The target is Plasmid stabilization protein from Bacteroidota: MDSDWTVLWTPRARTSYFTVLDYLHEDWTAKEIEQFINRVELVLKAIRKSPKLFPASKFNKKVRKAFIDKNNSLFYSANSYQNQITVLTFYDNRQNHQNFKI

The starting nanobody, numbered sequentially along its chain, is: EVQLVESGGGLVRAGGSLRLSCAASLRRFRLFYATVGWFRQDPGKEREFVAAIRWSLGITSYPDSVKGRFTISKDNARNAVYLQMNNLKPEDTAVYYCAVSLLRGLSVGGDPYWGQGTQVTVSS

Folding the sequences together gives this model.
């Protein structure tokens, strides 16, 4: 029997998420922003159903990267012992990965 | 942070109306991204969903128990949300809470921000 997975957000995840939304708000309609939020919701719903759905990061095998769209991804971890998914940060896919740290 | 203040509760006879208000004070966040809702709670019971508005598109949601009698609305200029309650019944008696979810359903274990609650009492 599946238990409910808890989805937690780090302060960095919250900050980066709203930074993305604020950036989108400058040029996008309310409908387009809503569609982005719905896509994030669908990705997290998929992660809750299958926490290992997305591949582990090359830089940290405990961290997984889920694509949101061509410009945005999120990083998360899953703890099967506690049934806990932690959203770690949102990430701009166009950035130089060599300086990126989780 | 987010601070929420409810007002407008009180005592009213069955069939009457009340309008609840929820004023939001926000730092670093836009209500534009949020879902704002009203919940109510009888003593010893869990909170019951009453109404919600998705701020960006103004989409509203209600359970059957209040549909057609209650209306949620927003005021962008005042960062405020209202609950117009018409044709009140004794079973509507409860403490009514305003809640703001900045993450909507994206954090199952995360709590929304809650107000202190306002008492609504409907007498026969």
């Amino acid at each position: 029997m599946d238990s409910d997975w808890t989805v937690l957000w780090t302060p960095r995840a919250r900050t980066s998420y709203f930074t993305v939304l604020d950036y989108l708000h400058e040029d996008w309609t309310a409908k387009e922003i809503e569609q982005f939020i719905n896509r994030v919701e669908l990705v997290l719903k998929a992660i809750r159903k299958s926490p290992k759905l997305f591949p582990a990061s090359k830089f940290n095998k405990k961290v997984r990267k889920a694509f949101i769209d061509k410009n945005n991804s999120l990083f998360y971890s899953a703890n099967s012992y506690q049934n806990q998914i932690t959203v770690l940060t949102f990430y701009d896919n166009r950035q130089n990965h060599q300086n990126f740290k989780i | 942070e987010v601070q929420l203040v409810e007002s407008g509760g009180g005592l009213v006879r069955a069939g009457g109306s009340l309008r609840l208000s929820c004023a939001a004070s926000l730092r670093r966040f836009r209500l534009f991204y949020a879902t704002v809702g009203w919940f109510r709670q009888d003593p010893g019971k869990e909170r019951e969903f009453v109404a919600a508005i998705r701020w960006s598109l103004g989409i509203t949601s209600y359970p059957d128990s209040v549909k057609g009698r209650f209306t949620i609305s927003k005021d962008n200029a005042r960062n405020a949300v209202y609950l117009q309650m018409n044709n009140l019944k004794p079973e509507d008696t409860a403490v009514y809470y305003c809640a703001v979810s900045l993450l909507r359903g994206l954090s199952v274990g995360g709590d929304p921000y809650w107000g202190q609650g306002t008492q609504v009492t409907v007498s026969s």

Every structure and every effect on binding described here is computed, not measured.

Problem: In the binder, Ser56 hydrogen-bonds to target Glu34, Arg104 forms salt bridges with Glu34 and Glu41, and Val108 grazes Val7. Can the S56D/R104K/V108I variant out-bind the starting sequence?

Solution: No, it is predicted to fall far short, with no reliable binding pose. Placing aspartate beside acidic Glu34 may cause repulsion, though the edits cannot be judged separately.

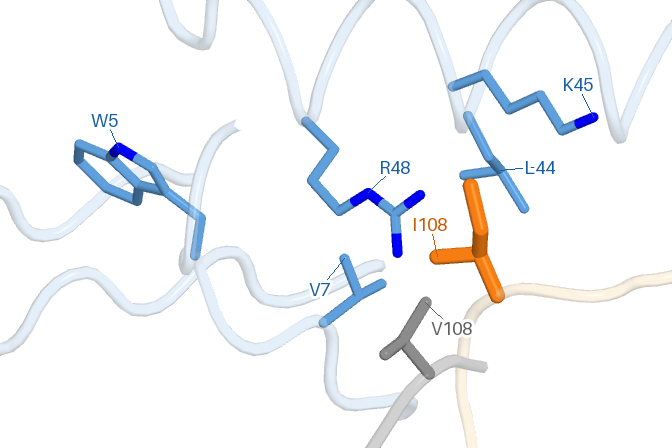
V108I is shown with the old side chain in gray, the new in orange, and target residues including Val7 and Arg48 in blue. Each close-up shows one of several predicted models, with close polar atoms joined by dashes; the text follows the consensus of the predictions, so the two can differ.

Problem: Binder Phe29 rests against target Phe18. Claim: the F29H variant is a better binder than the parent sequence. Agree or disagree?

Solution: Agree, it is predicted to bind better, and it becomes the parent sequence. His29 keeps the Phe18 contact, while contacts shift along the binder's CDR3 loop. Nothing local clearly explains the gain.

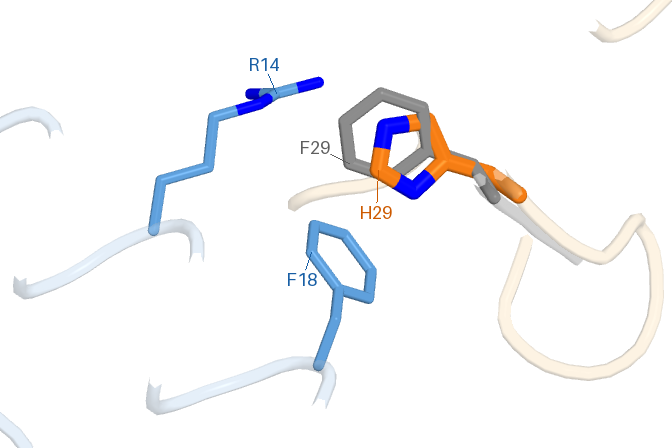
F29H is shown with target Arg14 and Phe18.

Problem: Binder Tyr33 lies against target Phe18, Leu21 and Ile33 and hydrogen-bonds to Asp22 and the nearby backbone. Does the Y33S variant outperform the parent sequence at binding?

Solution: No, it is predicted to underperform badly, and no convincing complex emerges. In this sequence, serine probably leaves the ring's space empty and its bonding partners out of reach.

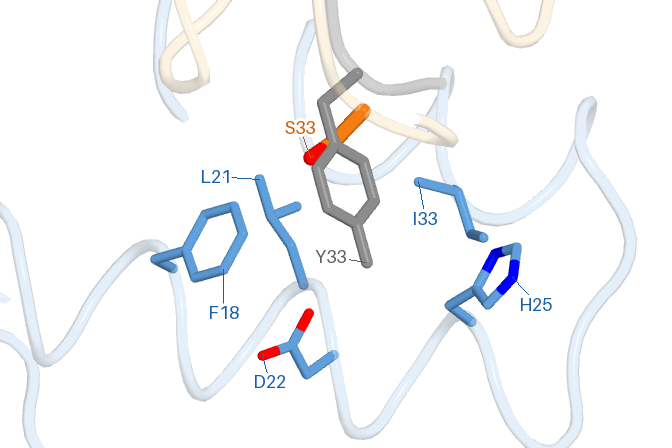
Y33S is shown with target Phe18, Leu21, Asp22 and Ile33.

Problem: Binder Leu103 nestles among target Trp9, Tyr17 and Phe18. Is the nanobody a worse binder after L103F?

Solution: Yes, its modelled binding is worse. Phe103 keeps those partners and reaches target Arg14, but binder Ser107 loses its hold on Trp9. The bulkier ring may displace the loop.

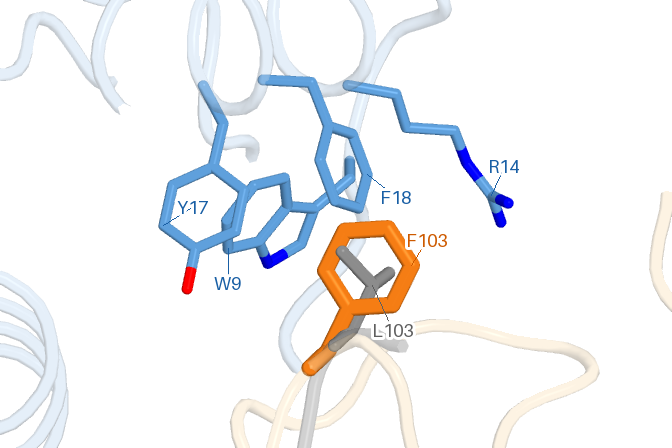
L103F is shown with target Trp9, Arg14, Tyr17 and Phe18.

Problem: Binder Ser107 touches target Trp9 and hydrogen-bonds to its backbone. What is S107I likely to do to binding?

Solution: Likely diminish it, according to the prediction. Ile107 still touches Trp9, but both it and binder Leu106 lack the earlier hydrogen bonds to that residue. A small polar side chain seems to fit better so near the target's backbone.

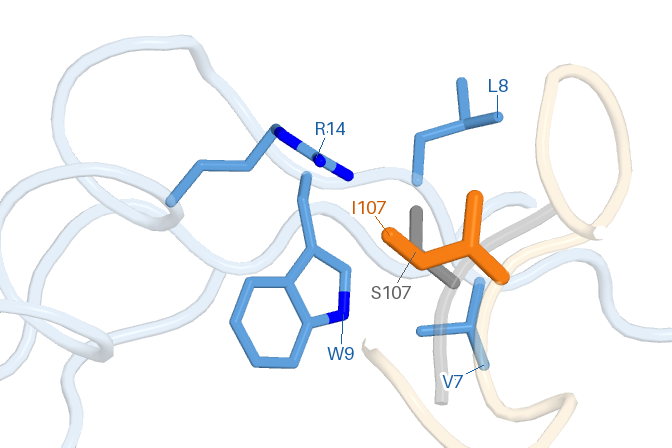
S107I is shown with target Val7, Leu8 and Trp9.

Problem: Binder Tyr33 and Leu102 both contact target Phe18, while Ser107 meets Trp9. Does Y33Q/L102E/S107R do anything to binding at all?

Solution: Yes, it greatly weakens predicted binding, leaving no dependable pose. Polar replacements around Phe18 and a long arginine beside Trp9 could each contribute.

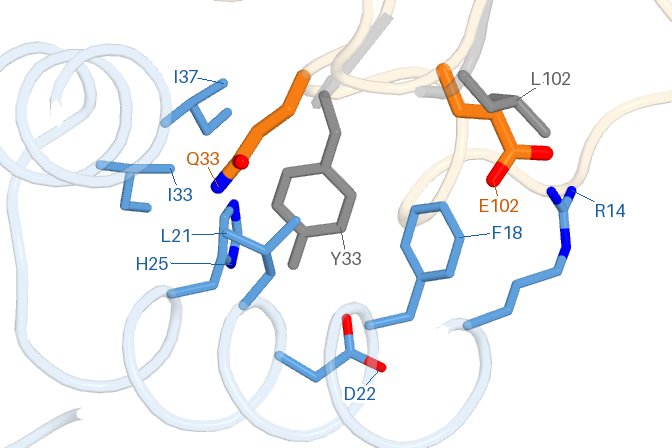
Y33Q and L102E are laid onto the parent's pose near target Phe18, Leu21 and Asp22.

Problem: Binder Leu106 fits against target Trp9, Glu41 and Leu44. Can the L106A variant out-bind the parent sequence?

Solution: No, it is expected to fall short. Ala106 touches only target Val7. A methyl group is probably too small to cover the largely hydrophobic patch that leucine occupies.

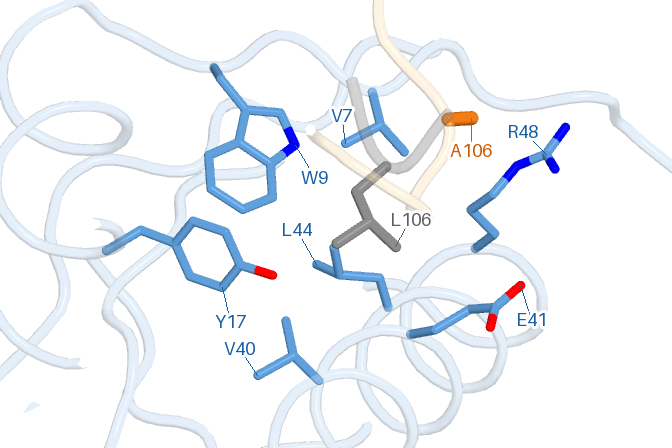
L106A is shown with target Val7, Trp9, Glu41 and Leu44.

Problem: Binder Phe32 contacts target His25, Ala30 and Ile33, while Arg54 forms a salt bridge and Ser56 a hydrogen bond with target Glu34. Claim: F32Y/R54N/S56P makes a better binder than the parent sequence. Agree or disagree?

Solution: Disagree; computed binding is far worse, and the binder's placement becomes uncertain. Removing partners of Glu34 is a plausible cause, and proline may distort CDR2, but no single edit can be blamed.

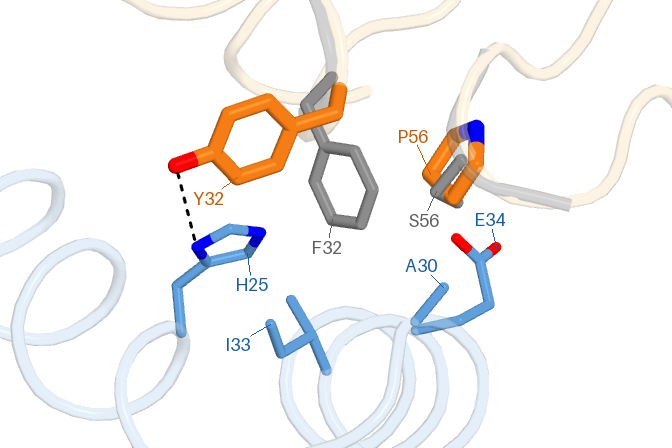
F32Y and S56P are shown with target His25, Ala30, Ile33 and Glu34.

Problem: Binder Val108 touches target Thr6 and Leu8 and pairs backbone to backbone with Val7. Does the V108D variant outperform the parent sequence at binding?

Solution: Yes, it outperforms in the prediction and is carried forward. Asp108 keeps the pairing, adds a hydrogen bond to Val7's backbone, and forms a salt bridge with target Arg48. Matching that positive charge probably explains the gain.

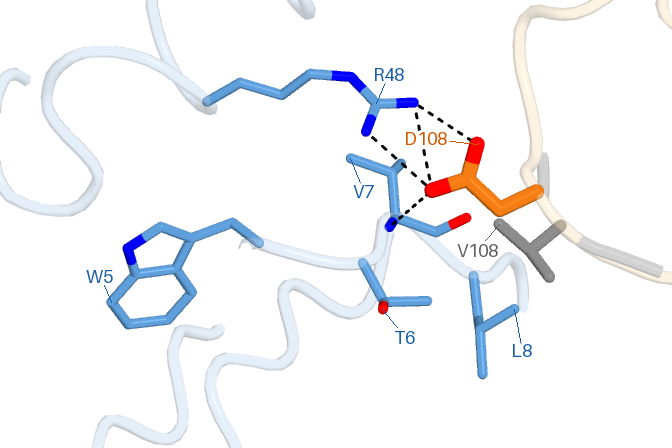
V108D is shown with target Thr6, Val7, Leu8 and Arg48.

Problem: In the new parent sequence, binder Tyr33 sits among target Phe18, Leu21, Asp22 and Ile33, with its hydrogen bonds intact. Is this nanobody a worse binder after Y33S?

Solution: Yes, it is predicted to bind far worse, again without a reliable pose. The salt bridge from Asp108 apparently cannot make up for vacating this patch.

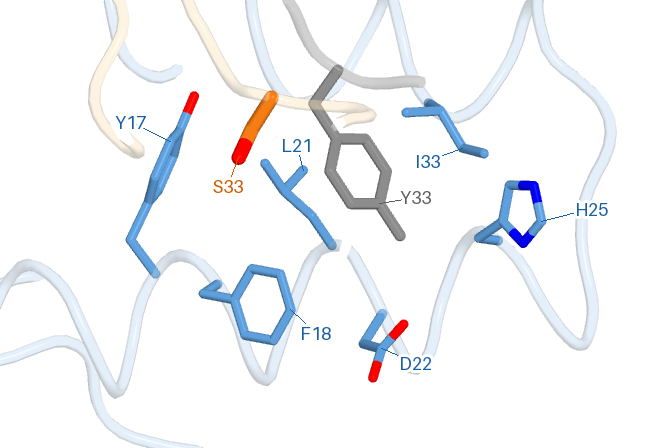
Y33S is shown with target Tyr17, Phe18, Leu21 and Asp22.

Problem: Binder Phe32 touches target His25 and Ala30, Tyr33 holds the patch around Leu21 and Asp22, and Gly110 brushes Arg14. What is F32Y/Y33S/G110D likely to do to binding?

Solution: Likely enhance it, by the prediction, and this variant becomes the parent sequence. Tyr32 lies against Leu21, Asp22 and His25 and hydrogen-bonds to Asp22. Ser33 bonds to target Tyr17 and touches Phe18, while Asp110 finds no lasting partner. Tyr32 seems to inherit the role of Tyr33, which would explain why serine is now tolerated, although no edit's share is isolated.

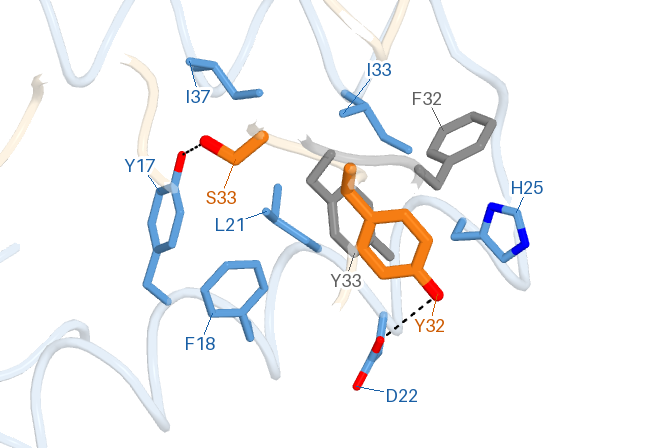
Y33S and F32Y are shown with target Tyr17, Leu21, Asp22 and His25.

Problem: Binder Leu102 now only skims target Arg14 and Phe18. Does L102Y do anything to binding at all?

Solution: Yes, it sharply weakens modelled binding. Tyr102 rests on Phe18, but binder Ser33, Leu57 and Leu106 lose packing against target Tyr17, Ala30 and Val40, respectively. The larger ring may shift the whole binder, though these changes hardly explain so large a drop.

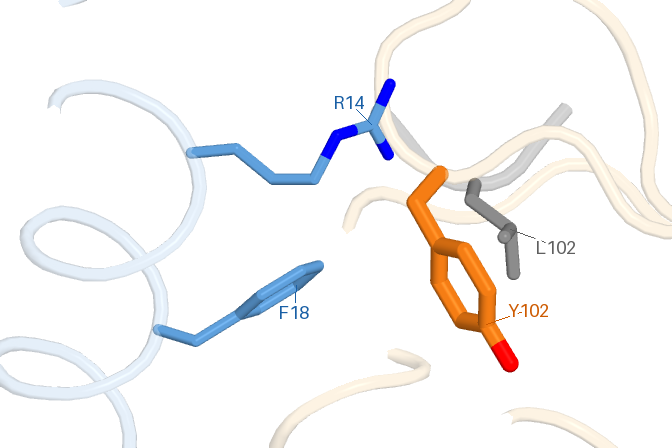
L102Y is shown with target Arg14 and Phe18.

Problem: Binder Arg104 forms a salt bridge with target Glu34, lies along Ile37 and hydrogen-bonds to Asn38. Can the R104E variant out-bind the parent sequence?

Solution: No, it is predicted to fall far short, with no credible docking. Reversing the charge probably turns attraction into repulsion near target Glu34 and Glu41.

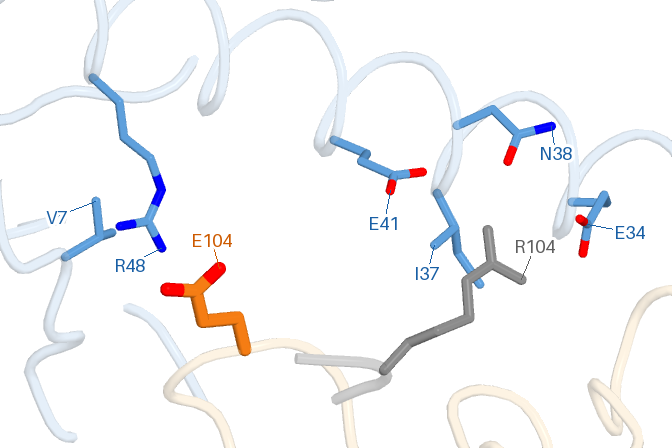
R104E is laid onto the parent's pose near target Glu34, Ile37, Asn38 and Glu41.

Problem: Binder Leu106 is now surrounded by target Trp9, Tyr17, Val40, Glu41 and Leu44. Claim: the L106Y variant is a better binder than the parent sequence. Agree or disagree?

Solution: Disagree; it is expected to bind far worse, and its pose is unresolved. Tyrosine is probably too large or too polar for this pocket. Together with the alanine variant, this suggests a need for a medium-sized hydrophobic residue.

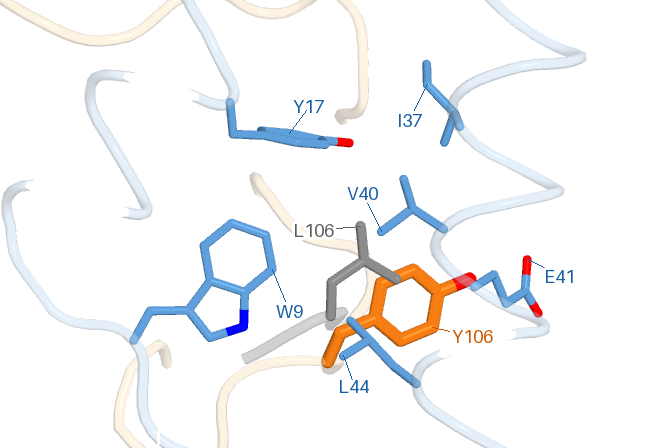
L106Y is shown with target Trp9, Tyr17, Val40 and Leu44.

Problem: Binder Tyr32 hydrogen-bonds to target Asp22, while Ser56 and Arg104 both engage target Glu34. Does the Y32E/S56M/R104L variant outperform the parent sequence at binding?

Solution: No, it underperforms by a wide predicted margin. Glu32 moves to target Ile33 and Ile37, Met56 touches Glu34 without a hydrogen bond, and Leu104 makes no stable contact. Binder Arg54 also loses its salt bridge. Stripping partners from the target's acidic residues probably hurts.

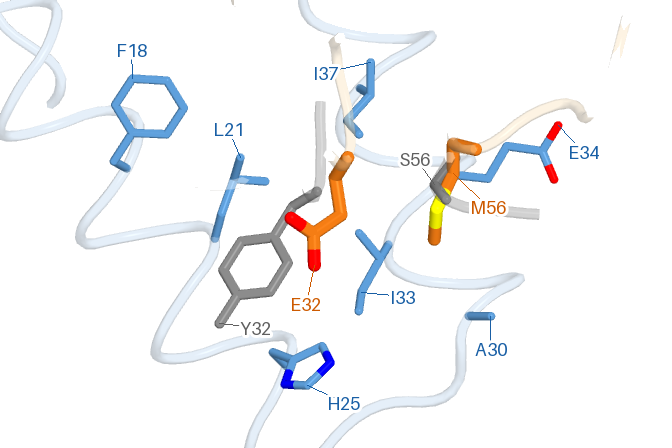
Y32E and S56M are shown with target Ala30, Ile33, Glu34 and Ile37.

Problem: Binder His29 grazes target Arg14, Tyr32 bonds to Asp22, and Leu57 covers Ala30, Lys31 and Glu34. Is the nanobody a worse binder after H29F/Y32F/L57I?

Solution: Yes, computed binding is far worse, with no trustworthy pose. Neither position 32 nor 33 now offers a tyrosine hydroxyl to Asp22, as in the lone Y33S variants. That may be the cause, though the other edits could contribute.

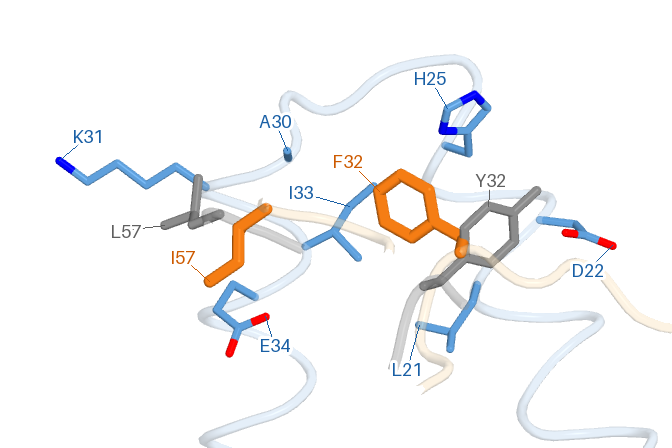
Y32F and L57I are shown with target Asp22, His25, Ala30 and Glu34.

The best design overall carries F29H/F32Y/Y33S/V108D/G110D: EVQLVESGGGLVRAGGSLRLSCAASLRRHRLYSATVGWFRQDPGKEREFVAAIRWSLGITSYPDSVKGRFTISKDNARNAVYLQMNNLKPEDTAVYYCAVSLLRGLSDGDDPYWGQGTQVTVSS

It is predicted to bind far better than the starting nanobody, with moderate confidence in its modelled interface.

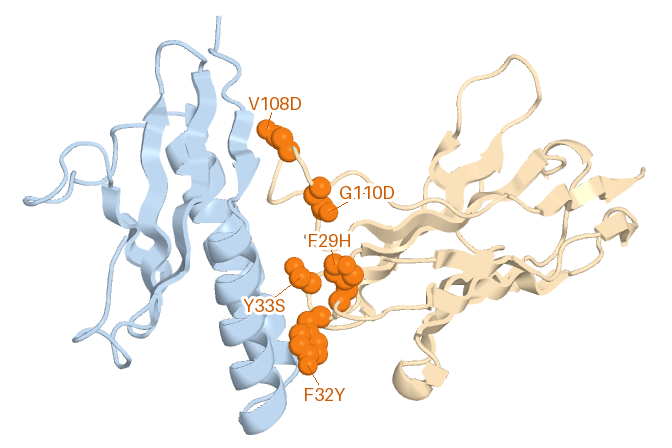
The final complex is shown with the target in pale blue, the binder in pale orange and the changed side chains as orange spheres.

For this target, the predictions favor a CDR3 with leucine at 103 against target Trp9, Tyr17 and Phe18, and leucine at 106 in the pocket extending to Val40 and Leu44. They favor a small serine at 107 and an aspartate at 108, which pairs with the target's strand at Val7 and reaches Arg48.

The target's acidic residues appear to want positive charges or hydrogen-bond donors. Binder Arg54, Ser56 and Arg104 serve Glu34, while Arg30 and a CDR1 tyrosine serve Asp22. That tyrosine can sit at 33 or, as in the best design, at 32 beside a serine. Histidine is preferred to phenylalanine at 29, for no evident structural reason.

The predictions argue against aromatic rings at binder positions 102, 103 and 106, shrinking 106, enlarging 107, placing negative charge near target Glu34, and leaving target Asp22 without a tyrosine partner.